# Designing a minibinder against a Trichoderma EthD domain protein

How does a small helical protein grip a surface that is partly oily and partly charged? This site, on an EthD domain-containing protein from Trichoderma, mixes aromatic and aliphatic side chains with acids, bases and backbone groups. A binder must cover the nonpolar patches while compensating for any polar group it takes away from water.

Target sequence: MSNGQILLKRNPIFNDKDKDFYASWENEHGQQALPWALATGVVYYAQSNDPNFSTDDWDGAIEYNVDPSASTVANSPSREAASAAYYKEQILVDERRLFIGDASSHSKHVPGRTVSGKKVVMIENGRATRPIDERWVKLWQEYLDRYTSTQ

Starting binder, 86 residues: MTELEKELKKLLEEQFPDDPEYVEGVMKMVKNIEGPEDREEQVKEMIEVLKKLRKSKKSDKEKKFLFRRFLINKFGPFYYKMVADN

Computed backbone of the complex, before any changes:
């Protein structure tokens, strides 16, 4: 947790819909991100998604640690291209549903330990803390196959 | 834009002359680091990395790769978020 936190602000369509917002973030968006995060070397990933989150203008935060040695896409231009494409075409698209506006509108990078409170740990010690939905595992594999295509 | 941020942008344009969208993405990432002291420290480190790569005998392709890896290792998902949404 020494490397940073990203503060996040919800899409206004979730105003007064805390249960729906936090459930969607944890169980839909969080799941979508897991195969990608693991492949890109994320060894710790937690959501501060408690409805009692105490920051005036922010609805939650993520914390993460990257270990380059855990990456399966580092040093492979085609695999790195796949990871960038998955983020742009899948993760970012879902961020537009879940969070307000574009990345600059809904997020800020802050030093680690800026936000405290209850956390949902999604990745710990380089492993997912829960089973990953096969839909996202298969979709991530399709991106890898597309960009590393050898028939 | 601070004087250090202007220097960073100039060095990025030098390293990535064919990719102005990437340069703007990195500058967008920098502008979304909260706290002027933390932002200044990050900008100084980026400048030092770019200057070191400029002096190295590595190919342009390898210099670009190493700088991207540096940012990915430092900012992780935040790097992807800011650069992809450009």
């Amino acid at each position: 947790m020494s490397n940073g936190q990203i503060l996040l602000k919800r899409n206004p369509i979730f105003n007064d819909k805390d249960k729906d917002f936090y459930a969607s973030w944890e169980n839909e968006h969080g799941q979508q991100a897991l195969p990608w995060a693991l492949a890109t070397g994320v060894v710790y990933y937690a959501q501060s998604n408690d409805p009692n989150f105490s920051t005036d203008d922010w609805d939650g935060a993520i914390e993460y640690n990257v270990d380059p040695s855990a990456s399966t896409v580092a040093n492979s231009p085609s695999r790195e291209a796949a990871s960038a494409a998955y983020y742009k075409e899948q993760i970012l698209v879902d961020e537009r549903r879940l969070f307000i506006g574009d990345a600059s509108s809904h997020s800020k990078h802050v030093p680690g330990r800026t936000v405290s409170g209850k956390k949902v740990v999604m990745i710990e010690n380089g492993r997912a803390t829960r089973p990953i939905d096969e839909r996202w595992v298969k979709l991530w594999q399709e991106y890898l196959d597309r960009y590393t295509s050898t028939q | 834009m601070t004087e250090l941020e202007k220097e960073l942008k100039k060095l990025l344009e030098e390293q990535f002359p064919d990719d102005p969208e990437y340069v703007e993405g990195v500058m967008k990432m920098v502008k979304n680091i909260e706290g002027p002291e933390d932002r200044e420290e990050q900008v100084k480190e980026m400048i030092e990395v770019l200057k070191k790569l400029r002096k190295s005998k590595k190919s342009d392709k390898e210099k670009k790769f190493l700088f991207r890896r540096f940012l990915i290792n430092k900012f992780g998902p935040f790097y992807y978020k800011m650069v992809a949404d450009n």

All structures and binding effects here are computed estimates that would need testing by experiment. Each variant adds one binder mutation to the running best, initially the starting design, and is compared with it.

## 1. Q to M at position 42

The binder's Q42, in helix 3, makes no steady target contact. With methionine, predicted binding is unchanged, and the starting design stays. M42 also lacks a steady partner, which probably explains the indifference, although binder M82 gains packing against target S104.

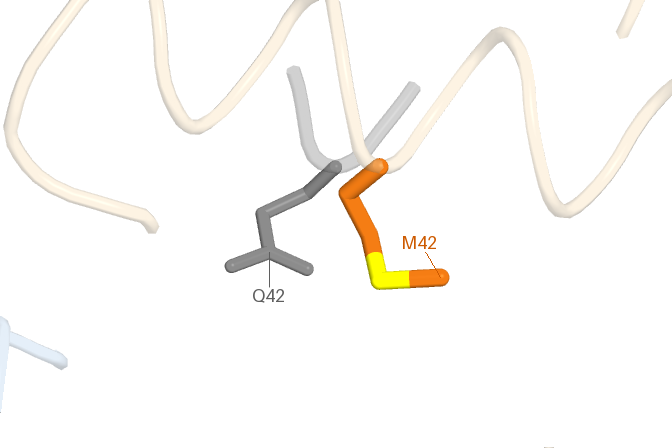
Q to M at position 42, with no target residue near enough to draw; close-ups show the old side chain in gray, the new in orange and target residues in blue. Only one of the repeated predictions is pictured each time, with dashes for its possible hydrogen bonds; the description keeps to bonds found in a majority of the models.

## 2. E to R at position 41

Binder E41, also in helix 3, has no lasting contact with the target. The charge reversal is predicted to be beneficial and becomes the running best. R41 finds no partner either, though binder E34 now packs against target K108. The effect may be indirect; the contacts do not explain it.

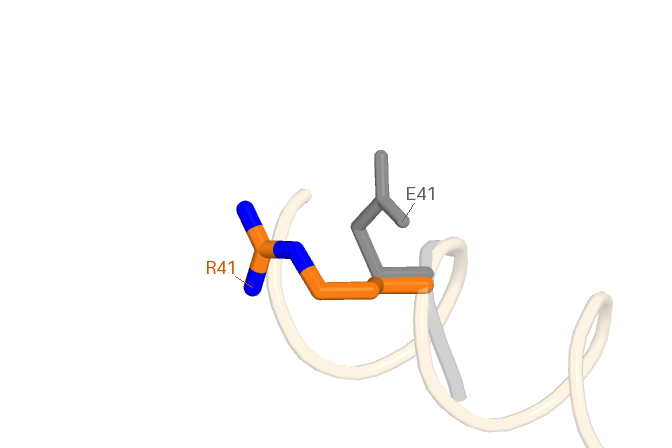
E to R at position 41, with no target residue close enough to show.

## 3. D to F at position 85

In binder helix 5, D85 packs against target L92 and forms a salt bridge with R96, despite the like charge of nearby D102. Phenylalanine is predicted to weaken binding and is discarded.

F85 keeps only the L92 contact, while binder N32 exchanges its contacts with target S104 and K108 for a hydrogen bond to the S107 backbone. Losing the salt bridge plausibly costs more than relieving the repulsion saves.

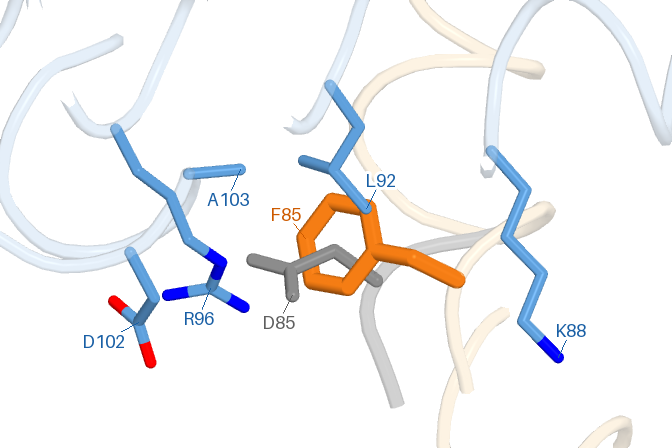
D to F at position 85, beside target L92, R96 and D102.

## 4. E to Y at position 34

Binder E34 lies in a loop, packing against target K108 and V110 and sharing a backbone hydrogen bond with H109. The tyrosine variant is superior by the score and is carried forward with R41.

Y34 preserves these contacts and also reaches target F53. A broad ring probably covers valine and the hydrocarbon stem of lysine better than glutamate does.

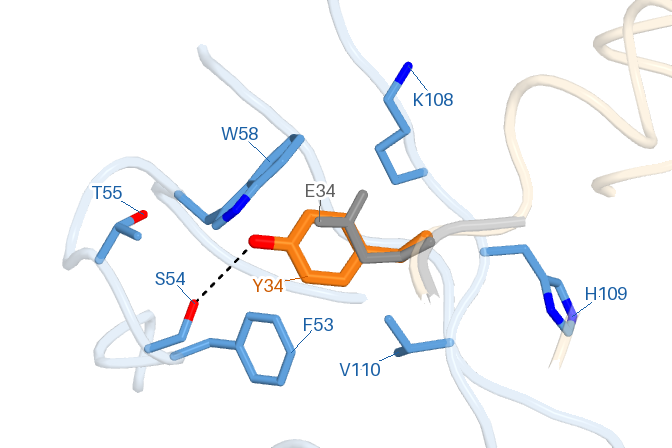
E to Y at position 34, with target F53, K108, H109 and V110.

## 5. D to Y at position 38

D38, in binder helix 3, rests against target P111. Tyrosine here is predicted to be neutral, so the running best stands.

Y38 packs against target H109, V110 and P111 and hydrogen-bonds to H109, but binder K81 loses its hydrogen bond to target H106. Gains and losses may cancel: a larger footprint is not automatically a better one.

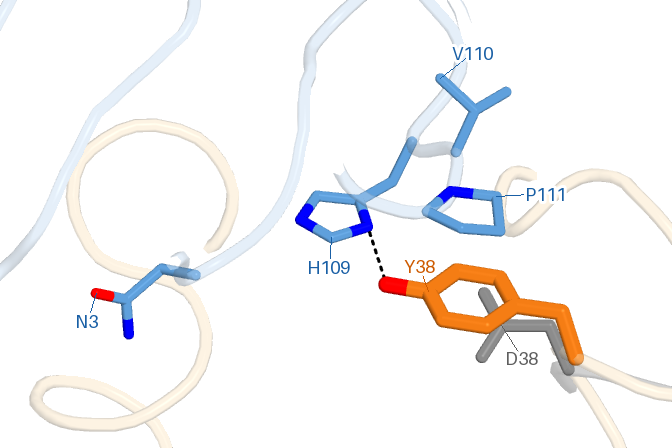
D to Y at position 38, near target H109, V110 and P111.

## 6. Q to M at position 42

This mutation returns in a binder that now carries R41 and Y34, where Q42 still has no steady target contact. Predicted binding is reduced, and glutamine stays.

M42 again finds no partner, while binder I72 and Y80 gain packing against target E80. These contacts do not account for the decline, but the comparison with variant 1 suggests that background matters.

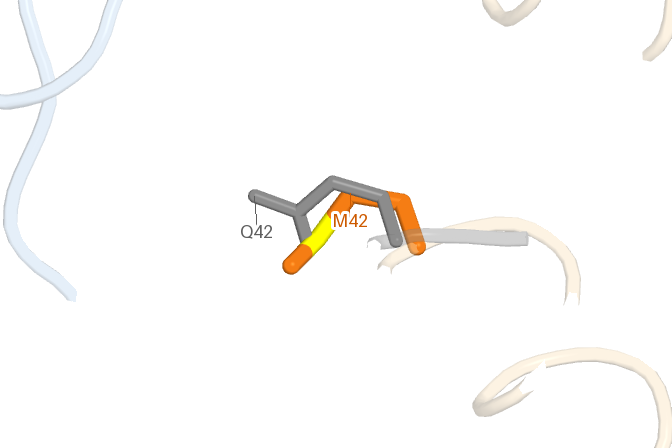
Q to M at position 42, with no target residue within drawing range.

## 7. G to F at position 76

Binder G76, in the loop before helix 5, only grazes target Y64 and V66. Phenylalanine is predicted to be strongly deleterious and is not kept.

The ring reaches target W36, A37, T40, V42, Y64 and V66, yet binder F75 loses its backbone hydrogen bond to target Y64. Glycine probably permits a close approach or a backbone turn that a bulky residue disrupts.

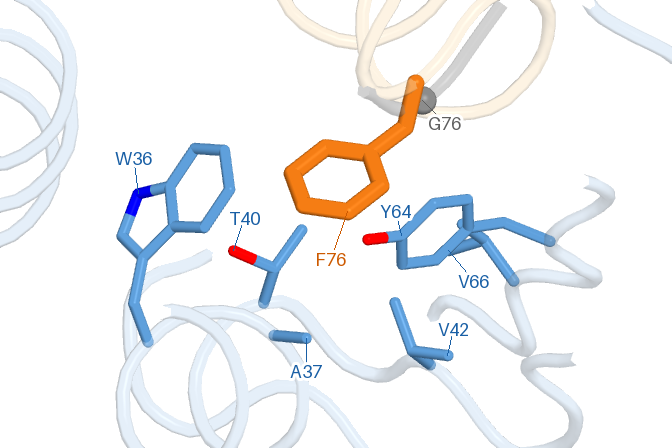
G to F at position 76, among target W36, T40, V42, Y64 and V66.

## 8. K to H at position 81

From binder helix 5, K81 packs against target Y87, A103 and S107, forms a salt bridge with E95 and hydrogen-bonds to H106. Histidine is far inferior by the score, so lysine remains.

H81 hydrogen-bonds to target Y87, E95, H106 and S107, but the salt bridge is gone. A shorter, mostly neutral side chain seems a poor substitute for lysine's reach and charge.

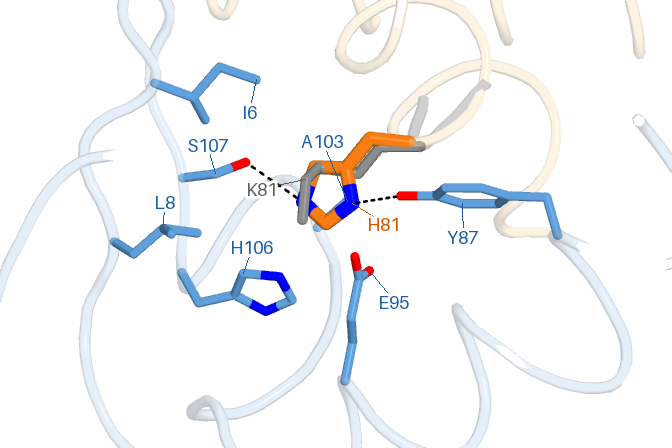
K to H at position 81, with target Y87, E95, H106 and S107.

## 9. K to R at position 28

K28, in binder helix 2, just brushes target S104. Arginine leaves predicted binding unchanged and is not adopted. R28 makes the same marginal contact, so exchanging two positive side chains at the rim probably matters little.

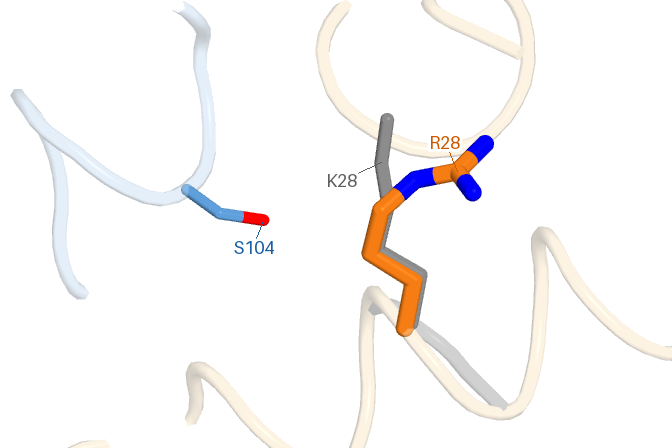
K to R at position 28, near target S104.

## 10. F to W at position 78

F78, in binder helix 5, packs against target I6, K108 and H109, all strand residues. With tryptophan, predicted binding is sharply reduced, and the running best holds.

W78 keeps I6 but leaves K108 and H109 for target W36, V42, Y45, I62 and Y64. Binder N32 also loses contacts with target S104 and K108. The larger ring apparently cannot occupy phenylalanine's place and unsettles the surrounding interface.

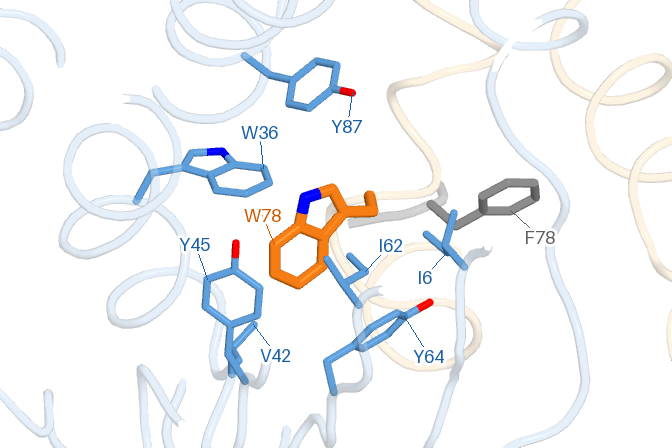
F to W at position 78, with target I6, W36, Y45, I62 and Y64.

## 11. A to P at position 84

Binder A84, in helix 5, lightly touches target Y87, K88 and L92. The mutation is predicted to be neutral, and alanine is retained. P84 has no steady target contact. Proline usually disrupts helices, but this close to the chain's end there may be little to disrupt.

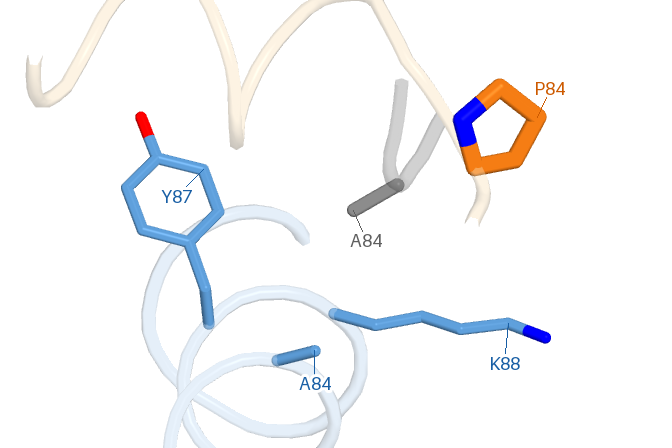
A to P at position 84, beside target A84, Y87 and K88.

## 12. I to L at position 33

The binder's loop residue I33 makes only glancing contact with target H109. Leucine is predicted to weaken binding greatly and is dropped.

L33 packs against H109, while binder D38 loses contact with target P111. The altered branching might reshape the loop, but these modest changes do not explain so large a penalty.

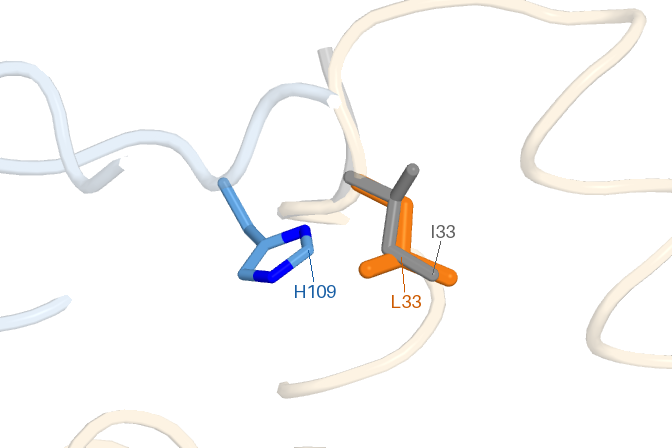
I to L at position 33, next to target H109.

## 13. R to I at position 69

R69, in binder helix 4, packs against target A74 and forms a salt bridge with E80. Isoleucine is predicted to strengthen binding and joins R41 and Y34 in the running best.

I69 keeps the A74 contact without the salt bridge, and binder F65 gains packing against target A74, N75 and S76. A compact nonpolar residue may let the helix settle against this loop. In the resulting design, binder R68 pairs with target E80, so that charge still has a partner.

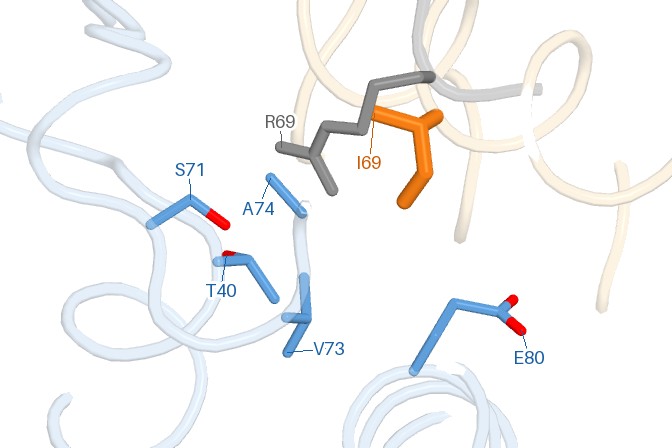
R to I at position 69, with target V73, A74 and E80.

## 14. F to N at position 78

Binder F78 still sits against target I6, K108 and H109. Asparagine is predicted to be highly deleterious and is rejected. The complex cannot be modelled with confidence, so no new contacts can be assigned. A small polar amide presumably cannot replace the ring's nonpolar packing.

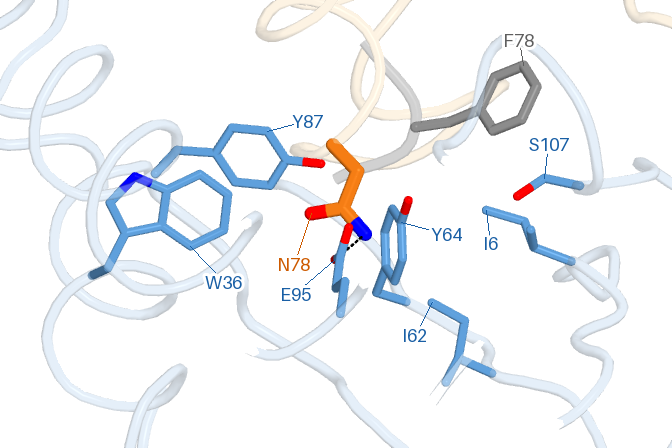
F to N at position 78, with target I6, W36, I62 and Y64.

## 15. Y to R at position 80

Y80, in binder helix 5, packs against target W36, T40, S83, A84 and Y87 and hydrogen-bonds to S83. The arginine variant is inferior by the score, by a wide margin, and tyrosine stays.

R80 retains W36, Y87 and the hydrogen bond but loses the other packing. It forms a salt bridge with target E80 while binder R68 loses its own. The likely net result is poorer packing with no extra charge pair.

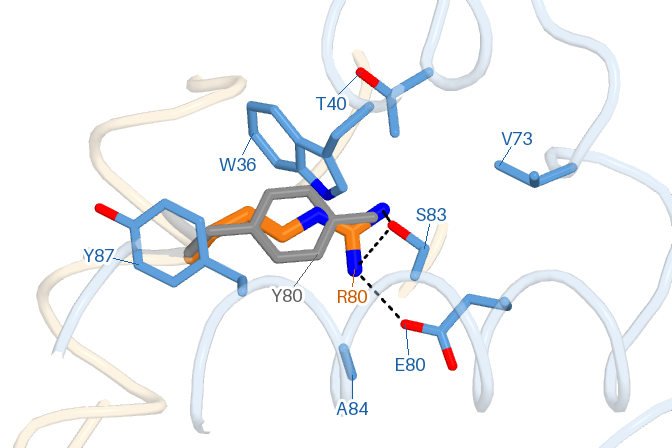
Y to R at position 80, among target W36, T40, E80, S83 and Y87.

## 16. D to K at position 85

Binder D85 now packs against target L92, D102 and A103, pairs with R96 and hydrogen-bonds to the A103 backbone. Lysine greatly reduces predicted binding and is set aside.

Although target D102 might seem an inviting partner, K85 merely skims L92 and R96. As with phenylalanine, the salt bridge disappears, and a positive charge near R96 probably adds repulsion.

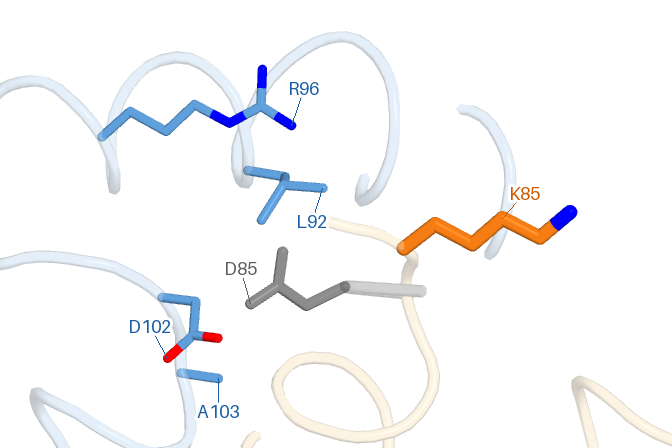
D to K at position 85, with target L92, R96, D102 and A103.

## 17. F to I at position 65

F65, in binder helix 4, spreads across target A74, N75, S76, P77 and E80. Isoleucine is predicted to be deleterious, leaving the running best in place.

I65 scarcely reaches A74 and N75, and binder R68 loses its salt bridge to target E80. Hydrophobicity alone seems insufficient where a flat ring spans the loop.

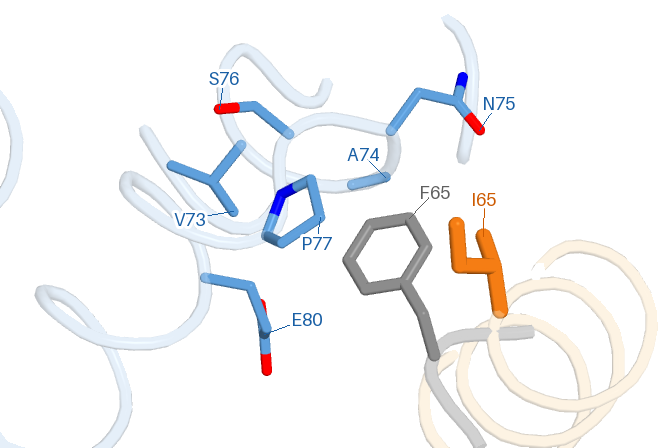
F to I at position 65, beside target A74, N75, S76, P77 and E80.

## 18. F to M at position 78

Methionine replaces the binder ring that packs against target I6, K108 and H109. This is predicted to weaken binding severely, so phenylalanine is kept.

M78 holds I6 and H109 but loses K108, and binder N32 loses its hydrogen bonds to target S104 and K108. Together with tryptophan and asparagine, this suggests a need for phenylalanine's particular size and shape.

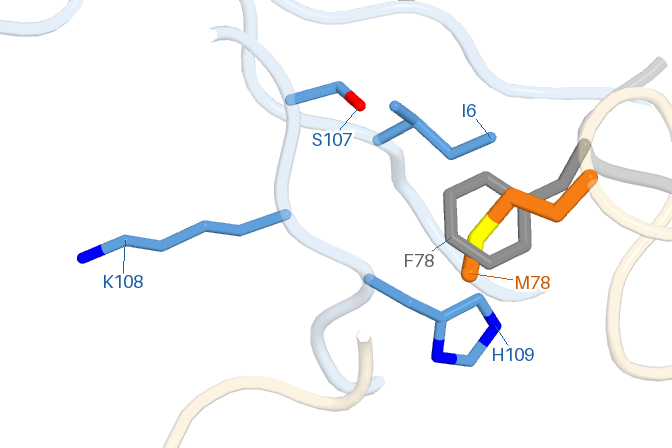
F to M at position 78, with target I6, K108 and H109.

## 19. Y to L at position 34

Binder Y34 packs against target K108 and V110 and shares a backbone hydrogen bond with H109; its F53 contact is no longer seen. With leucine, predicted binding is reduced, and tyrosine stays.

L34 keeps the packing but loses the hydrogen bond. Since glutamate had that bond and tyrosine still improved on it, tyrosine may succeed by combining broad packing with a suitable backbone position.

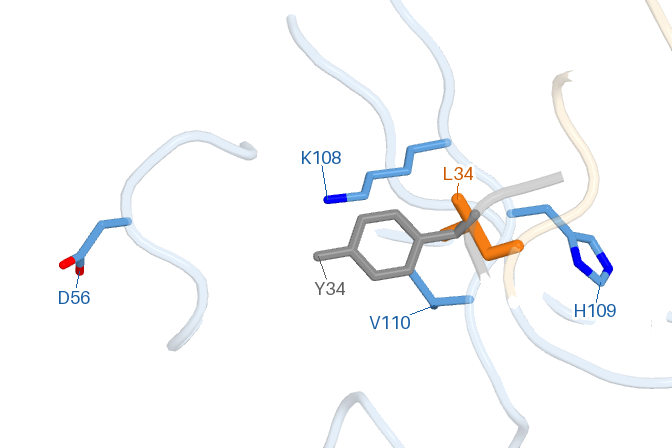
Y to L at position 34, near target K108, H109 and V110.

## The overall best and what the site favors

The best design is variant 13, carrying E to R at position 41, E to Y at position 34 and R to I at position 69. It is far superior to the start by the score, and its interface is predicted with confidence.

Final sequence: MTELEKELKKLLEEQFPDDPEYVEGVMKMVKNIYGPEDRERQVKEMIEVLKKLRKSKKSDKEKKFLFRIFLINKFGPFYYKMVADN

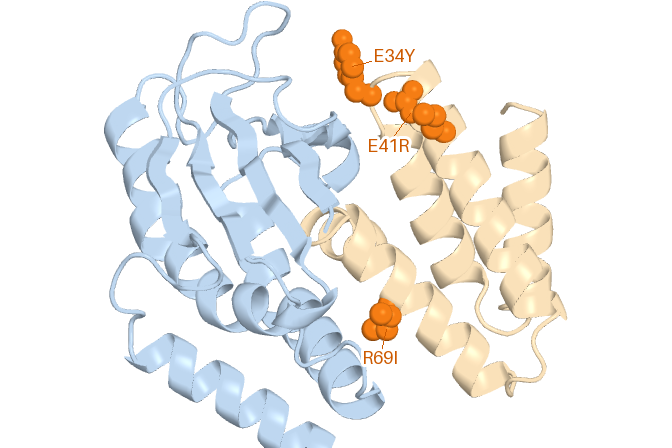
The final complex, with the target in pale blue, the binder in pale orange and side chains that differ from the start as orange spheres.

The predictions favor a core built on binder helix 5. Position 78 prefers phenylalanine against target I6, K108 and H109, and position 80 prefers tyrosine against target W36 and Y87. Beside these rings, binder K81 supplies a long positive side chain for target E95, and binder D85 a short negative one for target R96.

On one flank, the predictions favor tyrosine at binder position 34, with the backbones of binder N32 and Y34 bonded to target H109. On the other, they favor a ring at binder position 65 and a compact nonpolar residue at 69 against the target loop around A74, while binder R68 pairs with target E80. Arginine at binder position 41 is also favored, for reasons that remain unclear.

The computed results argue against adding bulk at binder G76, exchanging I33 for leucine, replacing the interface rings or removing the charges at 81 and 85. Across these variants, preserving shape, backbone hydrogen bonds and well-placed charge pairs appears to matter more than simply touching more of the target.